User: What stands out at this site on the target, a low molecular weight phosphatase family protein from Ruficoccus?

Advisor: A tryptophan on a helix, with a phenylalanine and several acidic residues nearby. Another stretch of the site places proline and methionine among charged side chains. All structures and binding outcomes here come from computation, not measurement.

User: These are the sequences of the target and an 88-residue minibinder.

Target: MSERYILFVCTGNYYRSRFAEAVFNHGAQAEGLPWRAFSRGLFPGWVEDNSDLSPHTRAALATRGIPLHHTGSKRTQLTREDMERAAHTIVLKKTEHHPMMRKAFPELADQVEYWEVHDIDFADPAEALPEIEQLVQNLIEQLKRNPEGNFLRTGPSKA

Starting binder: MRRGREFRSYEERLRYYEETLRDYERHMERTKRRAEEIKEALERLERRGLNTERARRRAEKLRKAKDYFREILEDTKREREEFIRENQ

Folding the sequences together gives this model.
């Protein structure tokens, strides 16, 4: 019936969050889950390239047979409204993103889930994307066992 | 003896600040190196009379990113000092 949304957040919405979004959507669809994902960036404008999706993410999805329609066409700025729409928000690297979240959304920064994906800025994309894939697969397995997603009740506070 | 969240919470927050500062300092170092590479590329393009628009656009994006991350780094340093002071 009504689909519920996971929101994935990284800095540029070019690379990490787009990969997470695509992997989740593809897997959730294959498992018949009432969950979907979208993604956003805390600072999309910092990305040097003018393209809308990292070649590394394109290649990683292609290798996995995951169609590109599972992620959006543009790098997109995170808004408060996005987090209110999402049933659950996951921000991919706490040491990088928590300070950004506090600056942009001080009342929401401690109301979202943080992962701690190894530093993609230091590491070869070949290392970072498999870690994201594993975390997303773990999330899908949890949702298979509990489709209501009760373990995800850490969404943004309205107060 | 008290085991629990309070002790682990203090240590976890301190580790968070140290790891965050380390990440942002390393990011700033790489940004600085990247800025030097772009500057050298611009100089080469100019000497050859070639188009510099792409390189200048990348340099401007990098400058804005550097300022943004520097502000966060400095804010995080102040937050860490306040945290330590308030928990002495």
């Amino acid at each position: 019936m009504s689909e519920r949304y996971i929101l994935f957040v990284c800095t540029g919405n070019y690379y990490r969050s787009r990969f997470a979004e695509a992997v989740f959507n593809h897997g959730a669809q294959a498992e018949g889950l009432p969950w979907r994902a979208f993604s956003r960036g805390l600072f999309p404008g910092w990305v040097e390239d003018n393209s809308d999706l990292s070649p590394h993410t394109r290649a990683a999805l292609a290798t996995r047979g995951i169609p590109l329609h599972h992620t959006g066409s543009k790098r997109t700025q995170l808004t408060r409204e996005d987090m209110e729409r999402a049933a659950h928000t996951i921000v991919l690297k706490k040491t990088e993103h928590h300070p950004m979240m506090r600056k942009a959304f001080p009342e929401l920064a401690d109301q979202v889930e943080y992962w701690e994906v190894h530093d993609i800025d230091f590491a070869d994309p070949a290392e970072a994307l498999p870690e994201i894939e594993q975390l997303v697969q773990n999330l899908i397995e949890q949702l298979k066992r509990n489709p209501e997603g009760n373990f995800l009740r850490t969404g943004p506070s309205k107060a | 003896m008290r085991r629990g969240r309070e002790f682990r919470s203090y240590e976890e927050r301190l580790r968070y600040y140290e790891e965050t500062l380390r990440d942002y300092e390393r990011h700033m170092e790489r940004t600085k190196r990247r800025a030097e590479e772009i500057k050298e590329a611009l100089e080469r393009l100019e000497r050859r009379g070639l188009n510099t628009e792409r390189a200048r656009r990348r340099a401007e994006k990098l400058r804005k990113a550097k300022d943004y991350f520097r502000e966060i780094l400095e804010d995080t340093k102040r937050e860490r000092e306040e945290f330590i002071r308030e928990n002495q």

Each step mutates the current lead, initially this binder. The first makes Asp23 to Gln and Ala65 to Leu. Asp23 forms a salt bridge with target Lys93 and a hydrogen bond with Thr95, while Ala65 touches target Trp46. What happens?

Advisor: The design is predicted to bind much worse. Gln23 only grazes the target, Leu65 reaches target Phe43 as well as Trp46, and the binder shifts. The added bulk may displace it, though either mutation could be responsible.

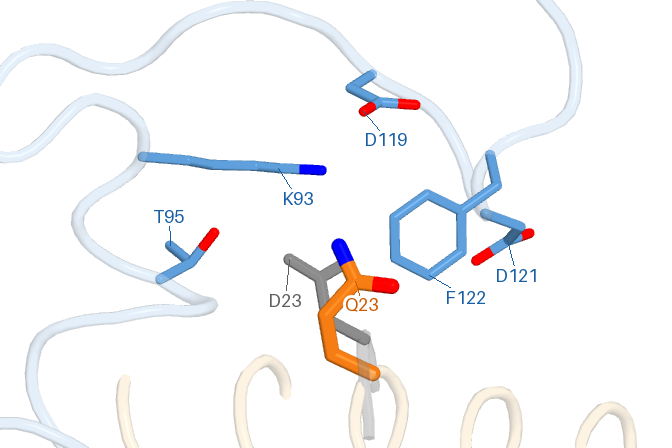
Asp23 to Gln near target Lys93 and Thr95, with the old side chain gray, the new one orange and target residues blue. The close-ups each come from a single predicted structure, whose polar contacts are dashed; the text counts only contacts that most of the models share.

User: Next come Tyr24 to Phe, Arg34 to His and Ala65 to Val. Tyr24 hydrogen-bonds to the backbone of target Glu96, Arg34 pairs with target Glu48, and Ala65 meets target Trp46.

Advisor: Predicted affinity falls sharply. Phe24 lies against target Glu96, Pro99 and Met100 but lacks the hydroxyl for that hydrogen bond. His34 loses the salt bridge, and Val65 adds target Phe43. The extra nonpolar contact apparently cannot compensate.

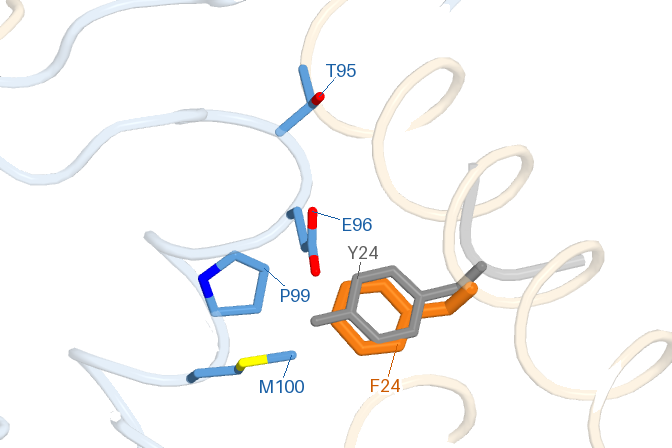
Tyr24 to Phe beside target Glu96, Pro99 and Met100.

User: What about Arg57 to Lys with Glu79 to Ala? On the second helix, Arg57 brushes target Asn50 and Glu79 pairs with target Arg102.

Advisor: The predicted effect is negligible, so the starting binder remains the lead. Neither new residue keeps a lasting contact, suggesting that this salt bridge contributes little.

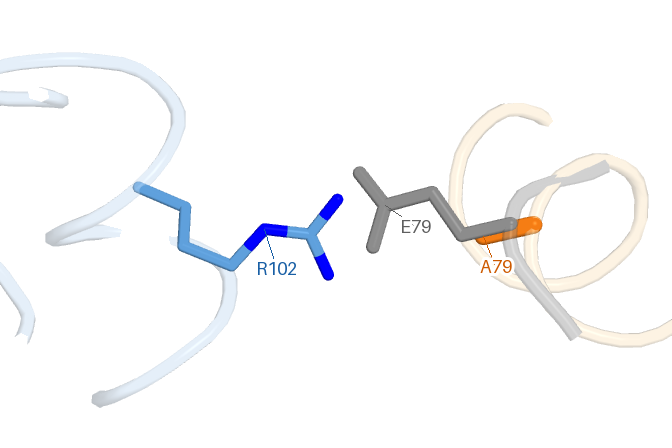
Glu79 to Ala near target Arg102.

User: And Ala65 to Phe with Tyr68 to Phe? Ala65 adjoins target Trp46, and Tyr68 rests against target Phe43, Met100 and Lys103.

Advisor: The modelled interaction gets weaker. Phe68 keeps the same partners, while Phe65 reaches target Thr11, Phe43 and Trp46. The binder moves, and its His27 loses Trp46, so the large ring at 65 may be wedging the surfaces apart.

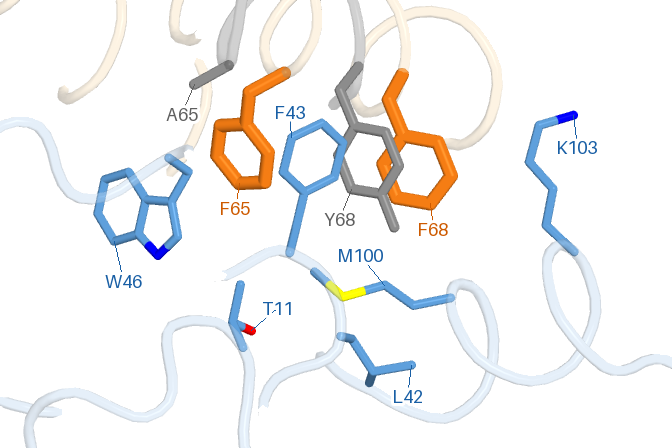
Tyr68 to Phe and Ala65 to Phe among target Phe43, Trp46, Met100 and Lys103.

User: Now Asp23 to Ile and Lys61 to Asn. Asp23 bonds with target Lys93 and Thr95 but lies near the like-charged Glu116. Lys61 hydrogen-bonds to target Asn50 and the backbone of Val47 and Glu48, close to the positive Arg75.

Advisor: This pair outperforms the start in silico and becomes the current lead. Ile23 nestles against target Thr95 and Glu96, Asn61 has no persistent partner, and binder Thr31 and Arg34 gain contact with target Trp46. Removing charges from like-charged surroundings may outweigh the lost bonds. Gln23 is also uncharged, however, and appears in a poor design, so nonpolar packing may matter too.

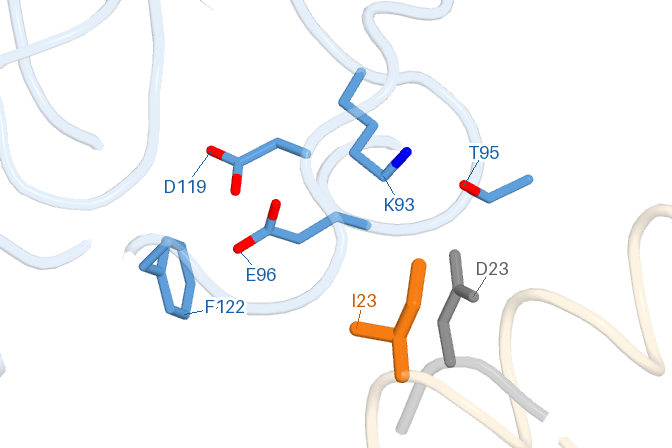
Asp23 to Ile beside target Lys93, Thr95 and Glu96.

User: How about Tyr24 to Lys, Thr31 to Trp and Ala65 to Glu? Tyr24 bonds to the backbone of target Glu96 and touches Met100. Thr31 and Ala65 both meet target Trp46, and Ala65 also touches Phe43.

Advisor: The predicted effect is strongly negative. Lys24 loses the hydrogen bond and Met100, Trp31 still meets Trp46, Glu65 keeps only Phe43, and the binder shifts. Extra bulk and a charge beside the target's aromatic rings are plausible causes.

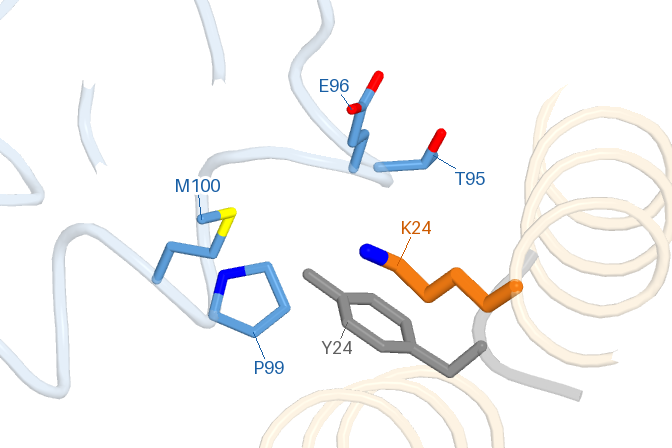
Tyr24 to Lys near target Glu96, Pro99 and Met100.

User: Then Arg34 to Lys, Arg54 to Ile and Tyr68 to Met? Arg34 engages target Trp46 and Glu48, Arg54 skims target Asn50, and Tyr68 covers target Phe43, Met100 and Lys103.

Advisor: Predicted affinity holds about level, and the lead stays. Lys34 touches Glu48 without a salt bridge, Ile54 sits free, and Met68 retains Phe43 and Lys103. Position 68 seems not to need a ring.

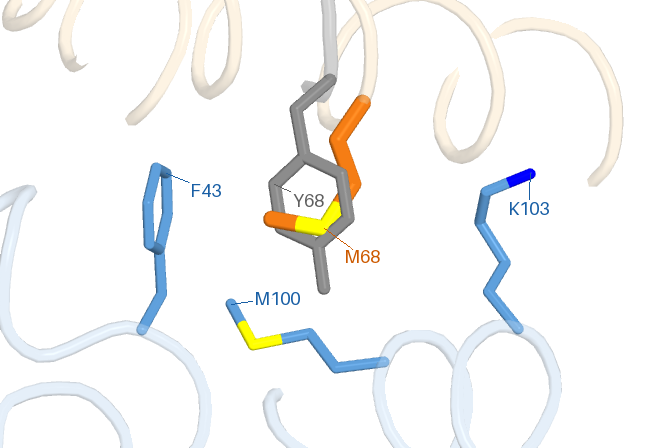
Tyr68 to Met with target Phe43, Met100 and Lys103.

User: What follows from Tyr24 to His, His27 to Leu and Tyr68 to Leu? Tyr24 bonds to target Glu96, His27 only brushes target Trp46 and Glu96, and Tyr68 spans target Phe43, Met100 and Lys103.

Advisor: The design is predicted to bind better and takes over as the current lead. His24 preserves the backbone hydrogen bond and touches target Pro99, Leu27 settles against Trp46, and Leu68 holds Phe43 and Lys103. Binder Thr31 now hydrogen-bonds to Trp46, and binder Arg30 meets target Phe122. Smaller residues at 24 and 68 may allow a closer fit while leucine covers the tryptophan, but their shares cannot be separated.

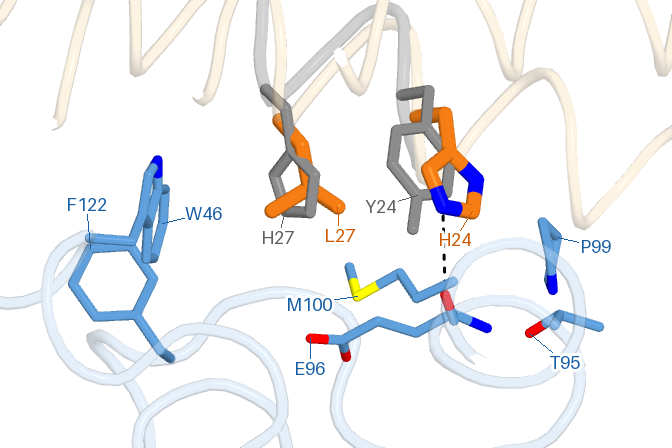
Tyr24 to His and His27 to Leu near target Trp46, Glu96 and Pro99.

User: Consider Arg30 to Met, Leu68 to Ala and Ile72 to Val. Arg30 leans on target Phe122, Leu68 on target Phe43 and Lys103, and Ile72 on target Pro99, Met100 and Lys103.

Advisor: The modelled interaction gets much weaker. Met30 adds target Trp46, but Ala68 keeps only Phe43 and Val72 only Pro99. Shortening both probably leaves this patch underfilled.

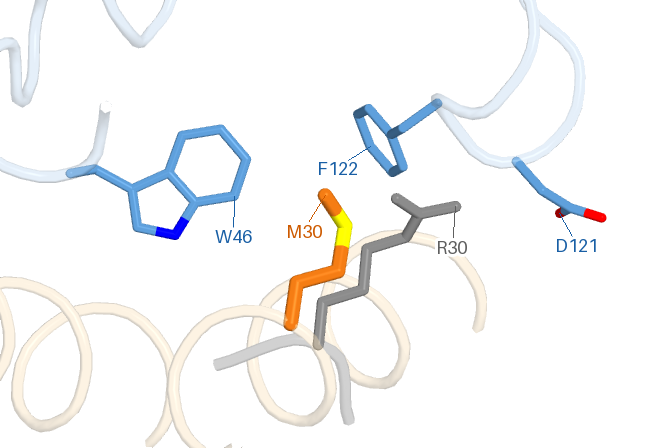
Arg30 to Met beside target Trp46 and Phe122.

User: And Arg2 to Ser, Thr20 to Val and Glu71 to Asp? Arg2 is off the interface, Thr20 grazes target Thr95 and Pro99, and Glu71 pairs with target Lys103.

Advisor: In silico, it performs much like the lead, which is kept. Ser2 stays unengaged, Val20 sits more firmly against Thr95 and Pro99, and the shorter Asp71 scarcely reaches Lys103. These effects may be small, or may cancel.

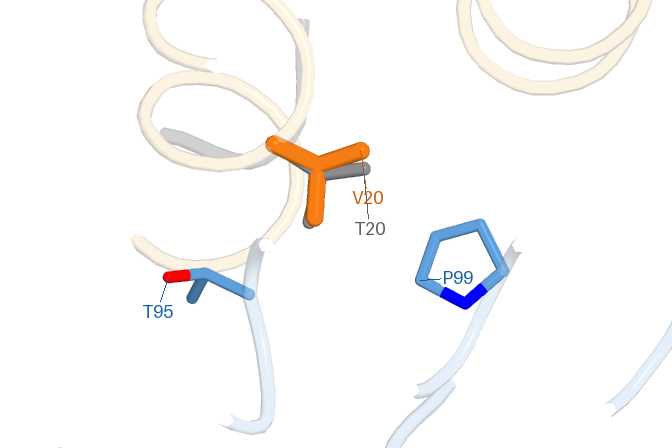
Thr20 to Val next to target Thr95 and Pro99.

User: What of Ala65 to Leu with Glu79 to Pro? Ala65 now touches target Phe43, and Glu79 pairs with target Arg102.

Advisor: Predicted affinity falls. Leu65 adds target Trp46, but binder Thr31 loses its hydrogen bond to that residue, and Pro79 gives up the salt bridge. Since alanine at 79 is tolerated, crowding at 65 or proline's disturbance of the helix is the likelier cause.

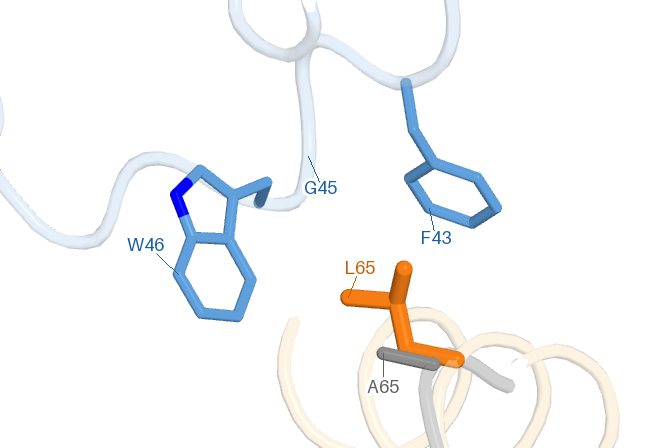
Ala65 to Leu beside target Phe43, Gly45 and Trp46.

User: Next are Arg5 to Gly, Thr31 to Ala and Lys32 to Leu. Of these, only Thr31 engages the target, through its hydrogen bond to Trp46.

Advisor: The predicted effect is neutral, so none is kept. Ala31 touches Trp46, Gly5 grazes target Asp110, and Leu32 makes no contact. The hydrogen bond looks dispensable, although binder Arg34 regains its salt bridge with target Glu48 and may compensate.

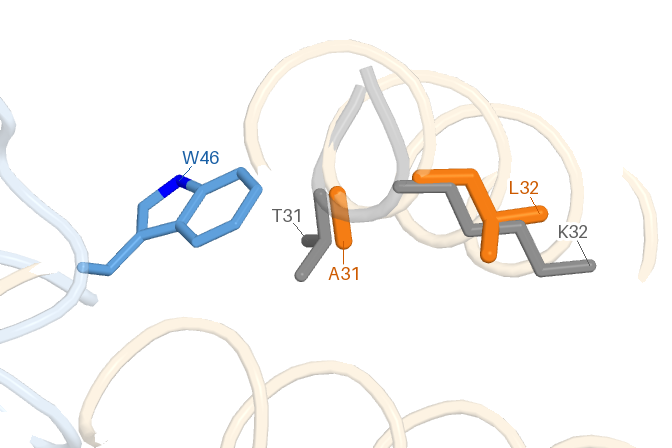
Thr31 to Ala and Lys32 to Leu, shown with target Trp46.

User: What about His24 to Tyr, Asn61 to Lys and Leu68 to Tyr, all starting residues? His24 contacts target Glu96 and Pro99, Asn61 now meets target Gly45, and Leu68 touches target Phe43 and Lys103.

Advisor: The combination underperforms badly in silico. Both tyrosines add target Met100, and Tyr24 keeps the backbone bond, but Lys61 again sits near target Arg75, without its original hydrogen bonds. Repulsion and oversized rings could both contribute.

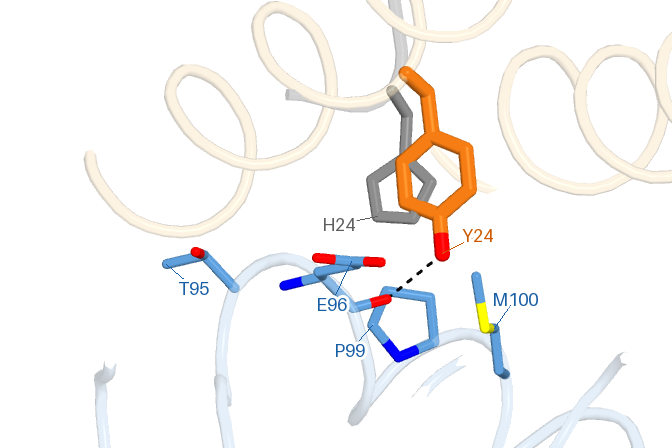
His24 to Tyr near target Glu96, Pro99 and Met100.

User: And Thr31 to Phe, Ala41 to Arg and Ile72 to Met? Thr31 bonds to target Trp46, Ala41 has no partner, and Ile72 lies across target Pro99, Met100 and Lys103.

Advisor: This design is predicted to bind far worse. Phe31 meets Trp46, Arg41 stays free, and Met72 keeps the same neighbors, while binder Ile23 and His24 lose packing against target Lys93 and Glu96. With alanine tolerated at 31, bulk there is a better suspect than the missing bond, though methionine may also fit poorly.

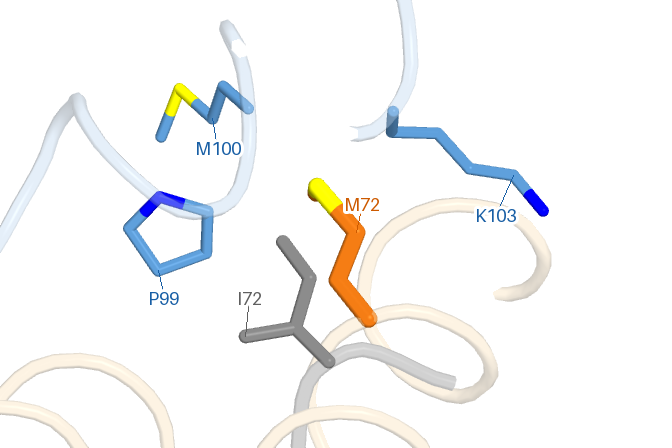
Ile72 to Met among target Pro99, Met100 and Lys103.

User: How do Met1 to Gln and Thr20 to Val fare? Met1 is off the interface, and Thr20 lightly touches target Thr95 and Pro99.

Advisor: The modelled interaction is essentially unchanged, as is the lead. Gln1 finds no partner, and Val20 again fits against both residues, apparently to little benefit.

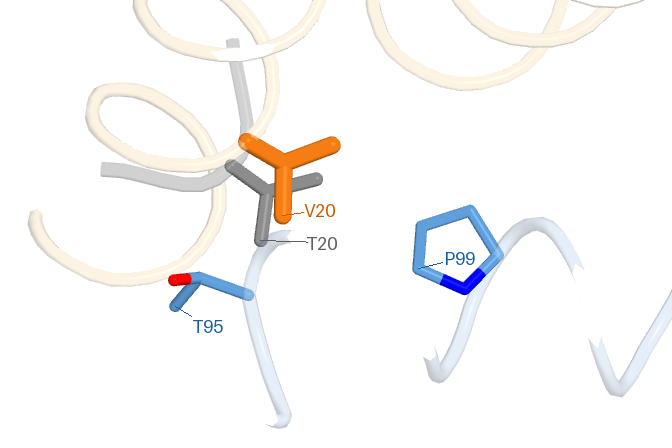
Thr20 to Val with target Thr95 and Pro99.

User: And Met1 to Gln with Arg26 to Lys? Neither original residue holds on to the target.

Advisor: Predicted affinity stays about the same, so neither is adopted. The replacements make no lasting contact either, which probably explains it.

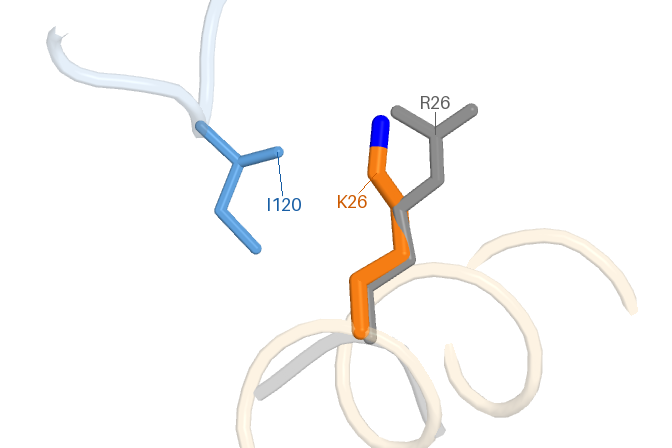
Arg26 to Lys, shown with target Ile120.

User: What about Thr20 to Val with Arg30 to Lys? Thr20 skims target Thr95 and Pro99, and Arg30 rests on target Phe122.

Advisor: It is predicted to bind about as well as the lead, which stands. Val20 makes its firmer contacts, and Lys30 trades Phe122 for target Trp46. Position 30 seems to accept either long, positive side chain.

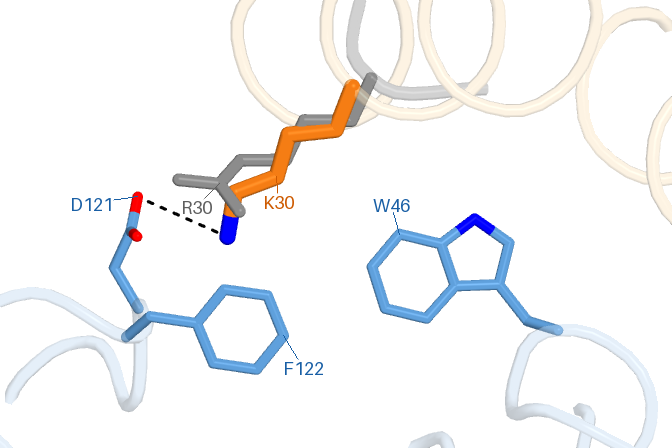
Arg30 to Lys near target Trp46 and Phe122.

User: And Thr20 to Ser with Glu79 to Asp? Thr20 has its light contact with target Thr95 and Pro99, and Glu79 its salt bridge with target Arg102.

Advisor: There is no clear predicted effect, and the lead is retained. Ser20 hydrogen-bonds to the backbone of Thr95, and Asp79 preserves the salt bridge. Both positions appear permissive.

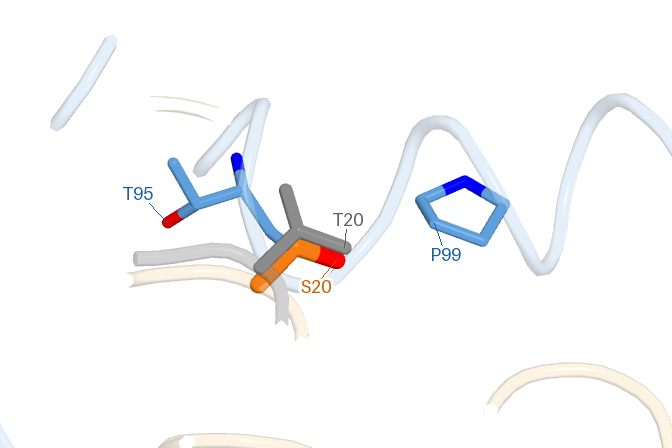
Thr20 to Ser beside target Thr95 and Pro99.

User: Which design is best overall?

Advisor: The one carrying Asp23 to Ile, Tyr24 to His, His27 to Leu, Lys61 to Asn and Tyr68 to Leu. It is predicted to bind far better than the start, with a confidently modelled interface.

Final binder: MRRGREFRSYEERLRYYEETLRIHERLMERTKRRAEEIKEALERLERRGLNTERARRRAENLRKAKDLFREILEDTKREREEFIRENQ

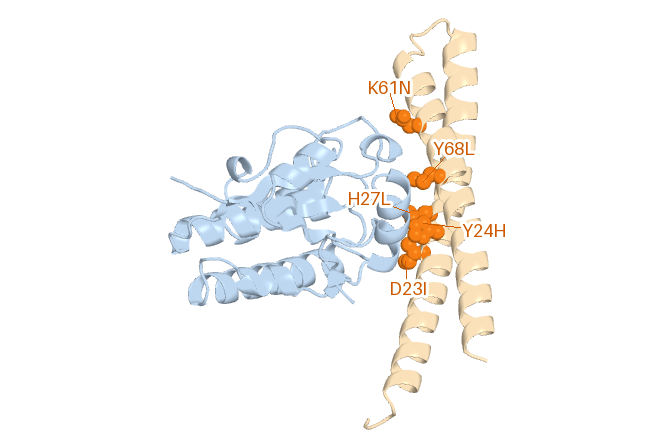
The final complex, with the target pale blue, the binder pale orange and side chains that differ from the start as orange spheres.

User: So what does this target want from a binder?

Advisor: The predictions favor close packing by moderately sized side chains, although the mutations come in groups and individual roles are inferred. Around target Trp46 and Phe43, they favor leucine at binder position 27, a small residue at 31, alanine at 65 and leucine at 68, alongside the unvaried Phe69. Against target Lys93 to Lys103, they favor nonpolar isoleucine at binder positions 23 and 72, and a compact hydrogen-bond donor, histidine, at 24. Neutral asparagine suits position 61, near target Arg75. Binder position 20 and the salt bridges from 71 and 79 appear more forgiving.

The predictions argue against anything larger than alanine at 65, aromatic bulk at 31, shortening 68 and 72 together, proline within the second helix, and charges placed beside like charges on the target.